# Mutating a nanobody against thioredoxin

The target is thioredoxin from Betaproteobacteria: MAIGYKTMPPQPPDYGSGPAVLEFGVDWCSHCRGAQESIGQVLGGVAGLAHYRIEDGPGRPLGRAFKIKRWPTLVFLHDGREVERLVRPVGVEPIREALDKALHPPAADDKAAAAL

The starting nanobody, numbered sequentially along its chain: DVQLVESGGGSVQAGGSLRLSCAASGRTLSEFRMAWFRQAPGKEREFVVAILVPLGWTSYADSVKGRFTISVDNAKDTVYLQMNSLKPEDTAVYYCAAVELGWADEGETDYWGLGTQVTVSS

In silico complex, binder last:
Amino acid sequence: MAIGYKTMPPQPPDYGSGPAVLEFGVDWCSHCRGAQESIGQVLGGVAGLAHYRIEDGPGRPLGRAFKIKRWPTLVFLHDGREVERLVRPVGVEPIREALDKALHPPAADDKAAAAL
Amino acid sequence: DVQLVESGGGSVQAGGSLRLSCAASGRTLSEFRMAWFRQAPGKEREFVVAILVPLGWTSYADSVKGRFTISVDNAKDTVYLQMNSLKPEDTAVYYCAAVELGWADEGETDYWGLGTQVTVSS
């Protein structure tokens, strides 16, 4: 069964307010398939979390904009601001730590936090 | 790199509207998260709105939600801020900012315009 990477995420009703996770990859990628259990265990534990699987490849505009180089890459956002990313995560712990940053974003610096 | 030039500021009576523009040159807007900030005299600079350009995702400060709308014209590399139902409290210098995507752990690079004055009289 395909993982379900799409070329474009659906339009969210609240325009990406709050926490979100962009997962870049492709259905045939073995690292993407190997990561799905850990991703699902952590991200599936948060009801209503905006989690989008985005197909990447040559010329894909979102992957180029986010400078994706390897799959899967998870980009963790809060209010559209990237707070963390994981490249080929292994196990649940790094995903859990990154998700916590999206749920409770760190102050990058006092002015940058206000700049959100 | 990228240079940002704001325009469209001015004086307006309370309840009125203004549209600010932020023209970007040197790079395309789809590389950035774009934002507007404002600073009133004697106050700290405050966040107004941002847009994650490649996705069109927006985030508004509570004080402007429902009154202000951000938009992007990618063909012109220009960001707009439509300000409706203006209040005297909106009086400030408004700054356009750009934050480069994909650099969260290597340090974000911020680009700023010089600002445009908005004055809302009672």

All structures and binding effects described here come from prediction rather than measurement.

## Leu55Gly

Leu55Gly, in the nanobody's CDR2, is predicted to impair binding severely. The leucine rests against target Pro9, Leu22 and Leu62, whereas the glycine design has no reliable pose. Removing the side chain probably leaves this hydrophobic patch unfilled. The starting sequence remains the working design.

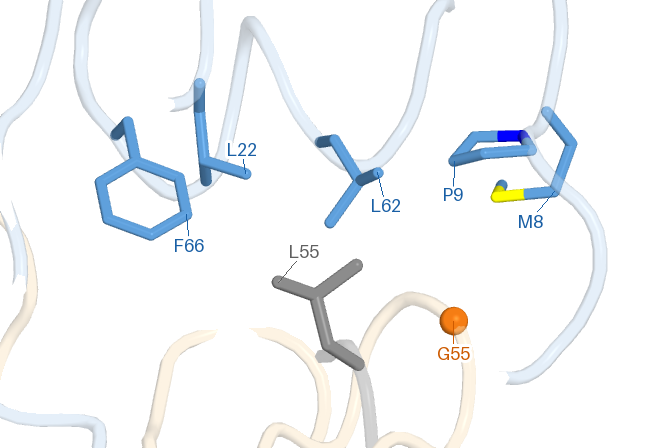
Leu55Gly near target Pro9, Leu22 and Leu62, with the old side chain gray, the new residue orange and the target's residues blue. Here and below, any dashes link polar atoms that lie close in one sampled model; the discussion ignores those that don't recur across predictions.

## Arg33Lys

With Arg33Lys in CDR1, predicted binding is much weaker. Arginine hydrogen-bonds to the backbone of target Asp79 and Gly80 and lies against Gly80 and Arg81. Lysine keeps the charge but yields no dependable complex, suggesting that arginine's flat, hydrogen-bonding guanidinium group matters.

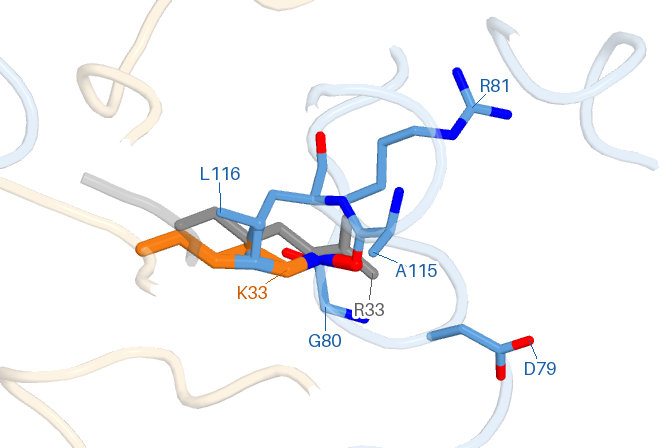
Arg33Lys beside target Asp79, Gly80 and Arg81.

## Leu52Met

The CDR2 mutation Leu52Met underperforms in silico. Leucine touches target Phe66 and Gly80; methionine keeps Phe66 but trades Gly80 for Tyr15. Although new contacts appear elsewhere, binder Trp57 loses target Gly16 and Ala20, and binder Arg33 loses its bond to Asp79. Leucine's compact shape may seat these neighbors better.

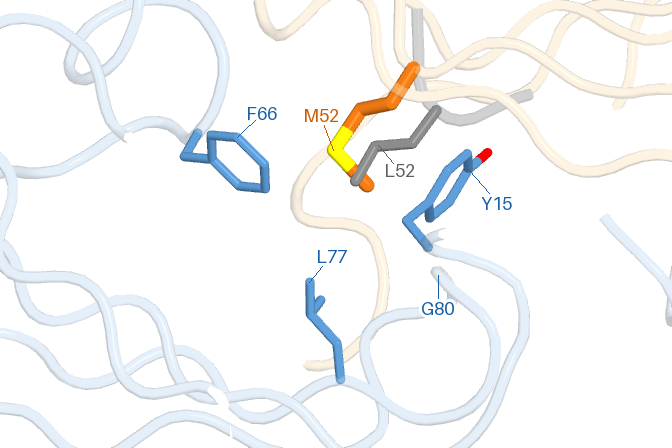
Leu52Met among target Tyr15, Phe66 and Gly80.

## Arg33Gln

Arg33Gln is predicted to weaken binding sharply. Glutamine can donate hydrogen bonds, but it is shorter than arginine and neutral, and the design finds no convincing pose. Neither lysine's charge nor glutamine's amide seems to replace arginine beside the target's Asp79–Arg81 segment.

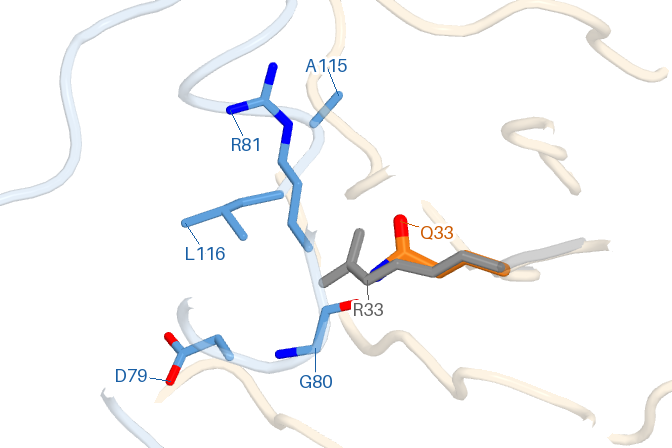
Arg33Gln laid onto the earlier design's pose, near target Asp79, Gly80 and Arg81.

## Glu106Thr

Glu106Thr, in CDR3, outperforms the working design in silico. Neither residue makes a lasting target contact, but the pose shifts and binder Gly102 gains a backbone hydrogen bond to target Arg85. The benefit is probably indirect, arising from how the loop settles. This becomes the working design.

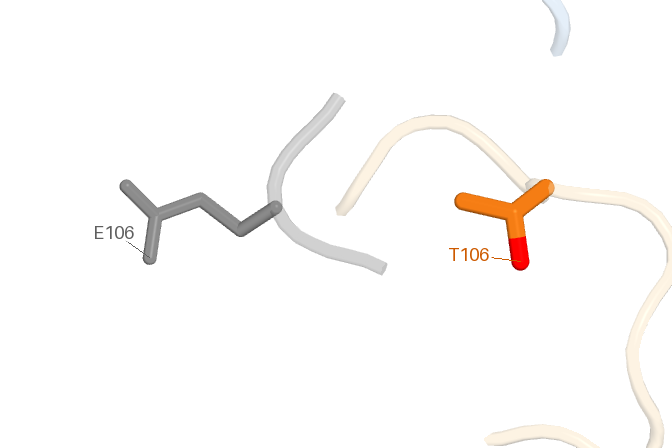
Glu106Thr, with the old binder laid onto the new pose and no target residue close enough to draw.

## Thr106Pro

Predicted binding is far weaker with Thr106Pro. Proline also stays clear of the target, yet the pose moves. Binder Leu101 and Gly102 lose their backbone hydrogen bonds to target Lys67 and Arg85, and Leu55 leaves target Phe66. Proline's ring may force an unsuitable loop shape, and Thr106 is retained.

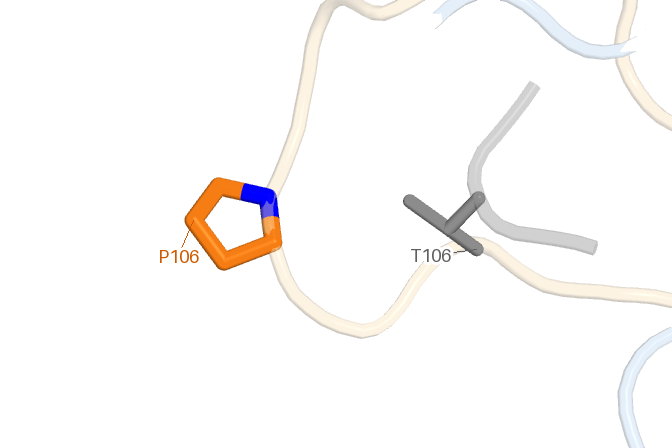
Thr106Pro, with the old binder laid onto the new pose and no target residue near enough to show.

## Thr109Pro

Thr109Pro, further along CDR3, is predicted to improve binding. Threonine only grazes target Ala112 and proline has no persistent contact, so the contacts do not explain the gain. Proline may stiffen the loop usefully here. The working design now carries Glu106Thr + Thr109Pro.

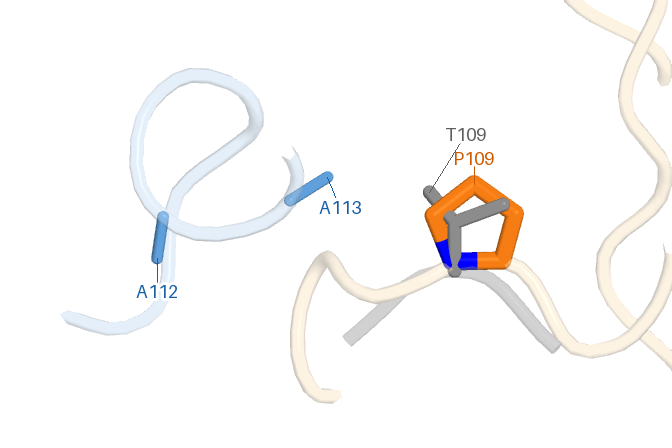
Thr109Pro near target Ala112 and Ala113.

## Gly107Asp

The CDR3 mutation Gly107Asp underperforms badly in silico. Glycine just brushes target Arg81 and Ala108. Aspartate forms a salt bridge with Arg81, but binder Gly102 loses its hydrogen bond to target Arg85. An attractive charge pair apparently cannot make up for disturbing the loop.

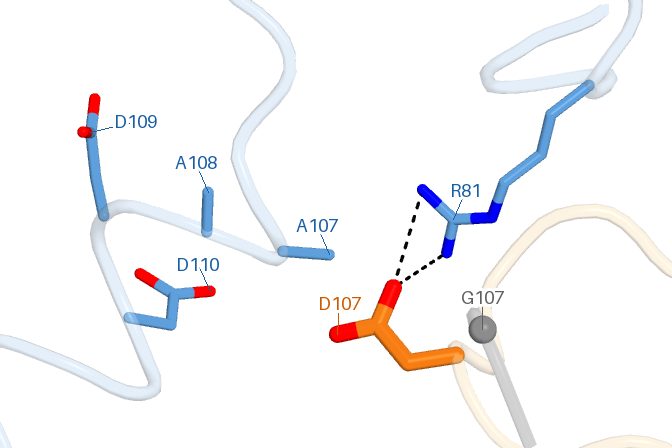
Gly107Asp beside target Arg81 and Ala108.

## Gly102Ala

Gly102Ala, also in CDR3, is predicted to impair binding greatly. The glycine backbone hydrogen-bonds to target Arg85, while the alanine design cannot be placed with confidence. Even a methyl group may crowd this close approach or disfavor the backbone angles it requires.

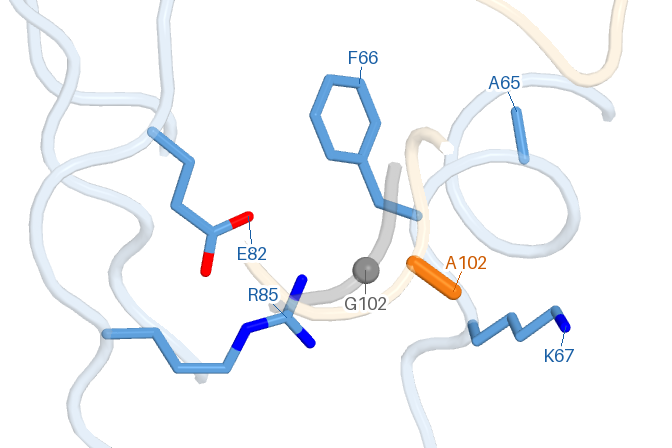
Gly102Ala near target Lys67, Glu82 and Arg85.

## Gly107Asn

Under Gly107Asn, predicted binding is much weaker. Asparagine turns glycine's light touch on target Arg81 into a hydrogen bond, and binder Thr58 gains a backbone bond to target Tyr15. However, binder Asp105 loses its packing on Arg81 and its backbone pairing with target Glu82. As with aspartate, a local gain comes with a loss elsewhere in CDR3.

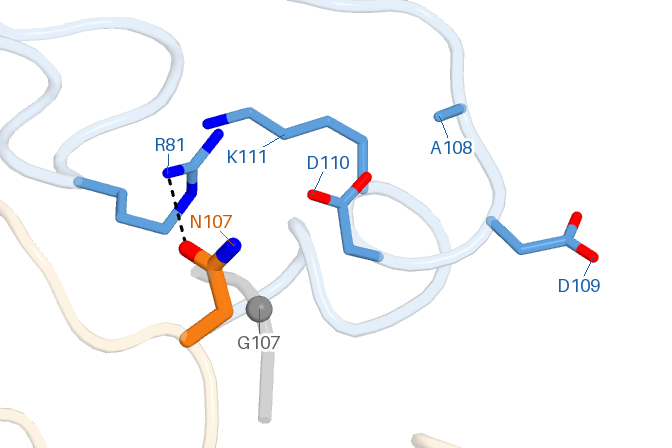
Gly107Asn next to target Arg81 and Ala108.

## Leu55Ala

Leu55Ala falls far short of the working design in silico. Of leucine's target partners Pro9, Leu22 and Leu62, alanine reaches only Leu62. The pose shifts, and although other contacts form, binder Trp57 loses target Ala20 and Leu77. Like glycine, alanine seems too small for this patch.

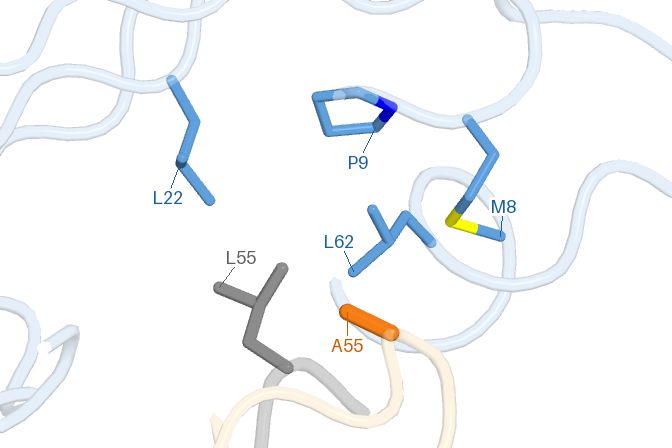
Leu55Ala facing target Pro9, Leu22 and Leu62.

## Trp57Arg

A large predicted loss of binding follows Trp57Arg in CDR2. Tryptophan spreads across target Tyr15, Gly16, Ala20, Leu22, Tyr52 and Leu77; with arginine, no credible pose emerges. A flexible, charged side chain is probably a poor substitute for a broad ring on this largely nonpolar surface.

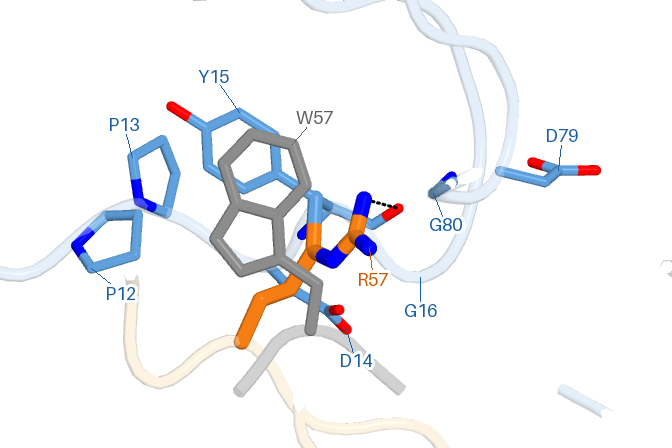
Trp57Arg near target Tyr15, Gly16 and Asp79.

## Gly102Glu

Gly102Glu is predicted to impair binding heavily. Glutamate could in principle pair with target Arg85, to which the glycine backbone bonds, but the design has no well-defined pose. Since alanine fares similarly, the likely problem is having a side chain here at all.

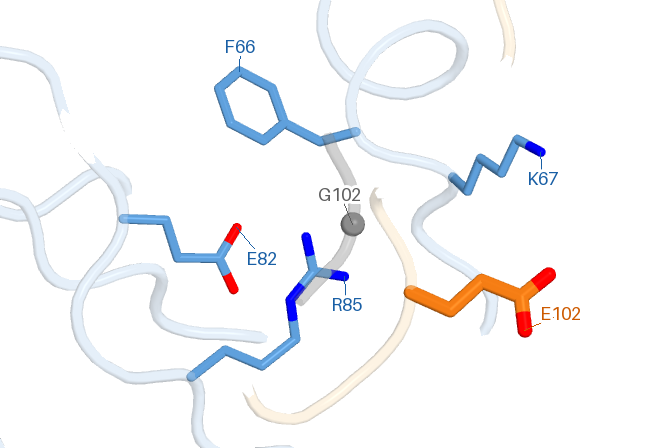
Gly102Glu near target Lys67, Glu82 and Arg85.

## Gly107Leu

Gly107Leu underperforms by a wide margin in silico. A bulky nonpolar group replaces the glycine that skims target Arg81 and Ala108, and the complex is no longer reliably modelled. The difficulty at this position therefore extends beyond polar side chains.

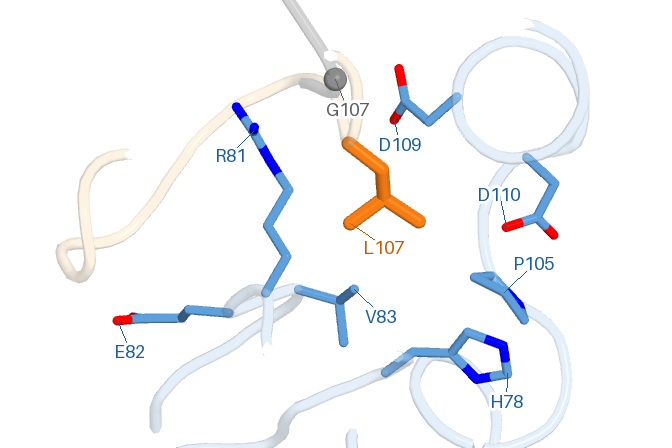
Gly107Leu near target Arg81, Glu82 and Val83.

## Gly107Val

Predicted binding drops steeply with Gly107Val. Valine presses on target Arg81, which glycine scarcely meets, but the pose shifts. Binder Trp103 gains target Val83, while Glu100 loses its salt bridge to target Lys67 and Trp57 loses target Ala20. Charged, polar and nonpolar replacements all fare poorly, suggesting that the loop needs glycine's small size or backbone freedom.

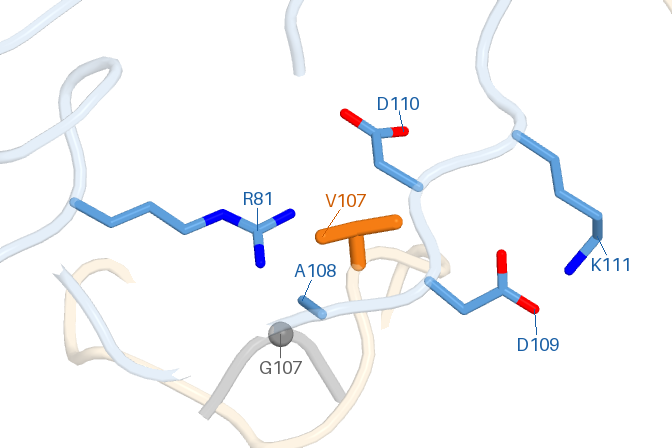
Gly107Val beside target Arg81 and Ala108.

## Leu52Phe

Leu52Phe is predicted to make binding far weaker. Leucine fits against target Phe66 and Gly80, but the phenylalanine design has no trustworthy pose. Together with the methionine result, this suggests that the site selects for shape as well as hydrophobicity.

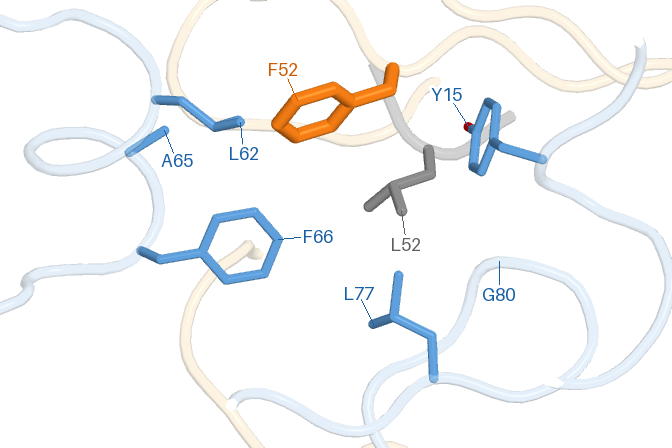
Leu52Phe among target Tyr15, Phe66, Leu77 and Gly80.

## Glu108Arg

With Glu108Arg in CDR3, predicted binding is stronger. Glutamate makes only a glancing contact with target Leu116. Arginine lies against target Asp109, and binder Thr106 gains a backbone-to-backbone hydrogen bond with that same residue. A positive charge plausibly suits the acidic Asp109–Asp110 stretch, although no salt bridge is seen. The mutation joins the working design.

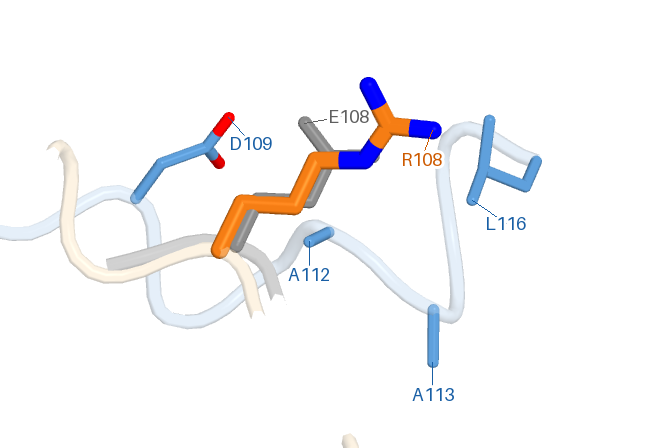
Glu108Arg near target Asp109 and Leu116.

## Leu55Tyr

Leu55Tyr strongly underperforms in silico. In the working design, leucine nestles among target Pro9, Leu22, Leu62 and Phe66, whereas tyrosine leaves the pose unresolved. Its ring and hydroxyl may be too large or polar for a site that glycine and alanine underfill. Leu55 stays.

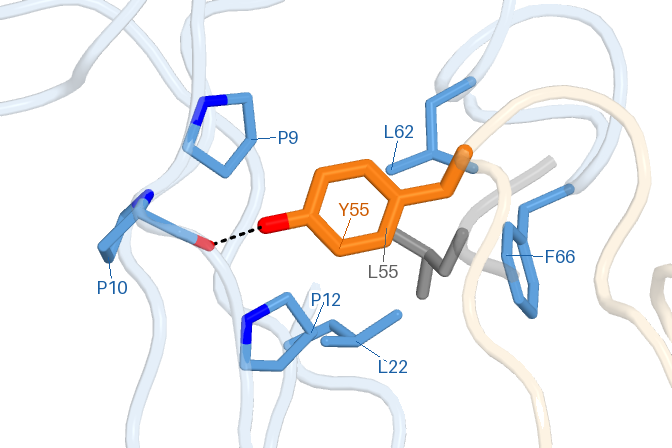
Leu55Tyr among target Pro9, Leu22, Leu62 and Phe66.

## The final design

The best design carries Glu106Thr + Glu108Arg + Thr109Pro. It far outperforms the starting nanobody in silico, and its interface is predicted with confidence.

Final sequence: DVQLVESGGGSVQAGGSLRLSCAASGRTLSEFRMAWFRQAPGKEREFVVAILVPLGWTSYADSVKGRFTISVDNAKDTVYLQMNSLKPEDTAVYYCAAVELGWADTGRPDYWGLGTQVTVSS

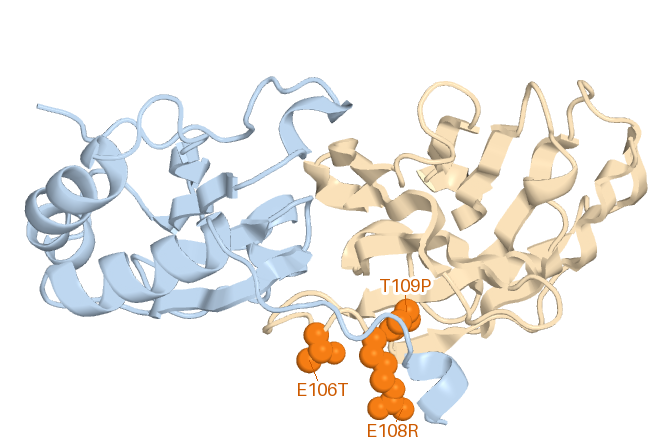
The whole final complex, with the target pale blue, the binder pale orange and the side chains that differ from the start as orange spheres.

## What this target wants from a binder

The predictions favor a closely fitted hydrophobic core from CDR2. Binder Trp57 supplies a broad aromatic ring for the surface around target Tyr15, Ala20, Tyr52 and Leu77. Leu55 fills the patch formed by target Pro9, Leu22, Leu62 and Phe66, and Leu52 adjoins Phe66. Both positions prefer leucine to every replacement tried. In CDR1, arginine is favored at position 33, where it finally rests against target Arg81.

CDR3 binds largely through its backbone in the model: binder Leu101 bonds to target Lys67, Gly102 to Arg85, Asp105 to Arg81 and Glu82, and Thr106 to Asp109. The predictions favor glycine at binder positions 102 and 107, threonine at 106, arginine at 108 facing the target's acidic tail, and proline at 109.

They disfavor shrinking or enlarging the core leucines, putting arginine in place of Trp57, substituting lysine or glutamine for Arg33, placing proline at 106, and adding side chains at either CDR3 glycine, even when these make a new salt bridge or hydrogen bond. The predicted gains all come from CDR3 positions that initially have little or no contact with the target.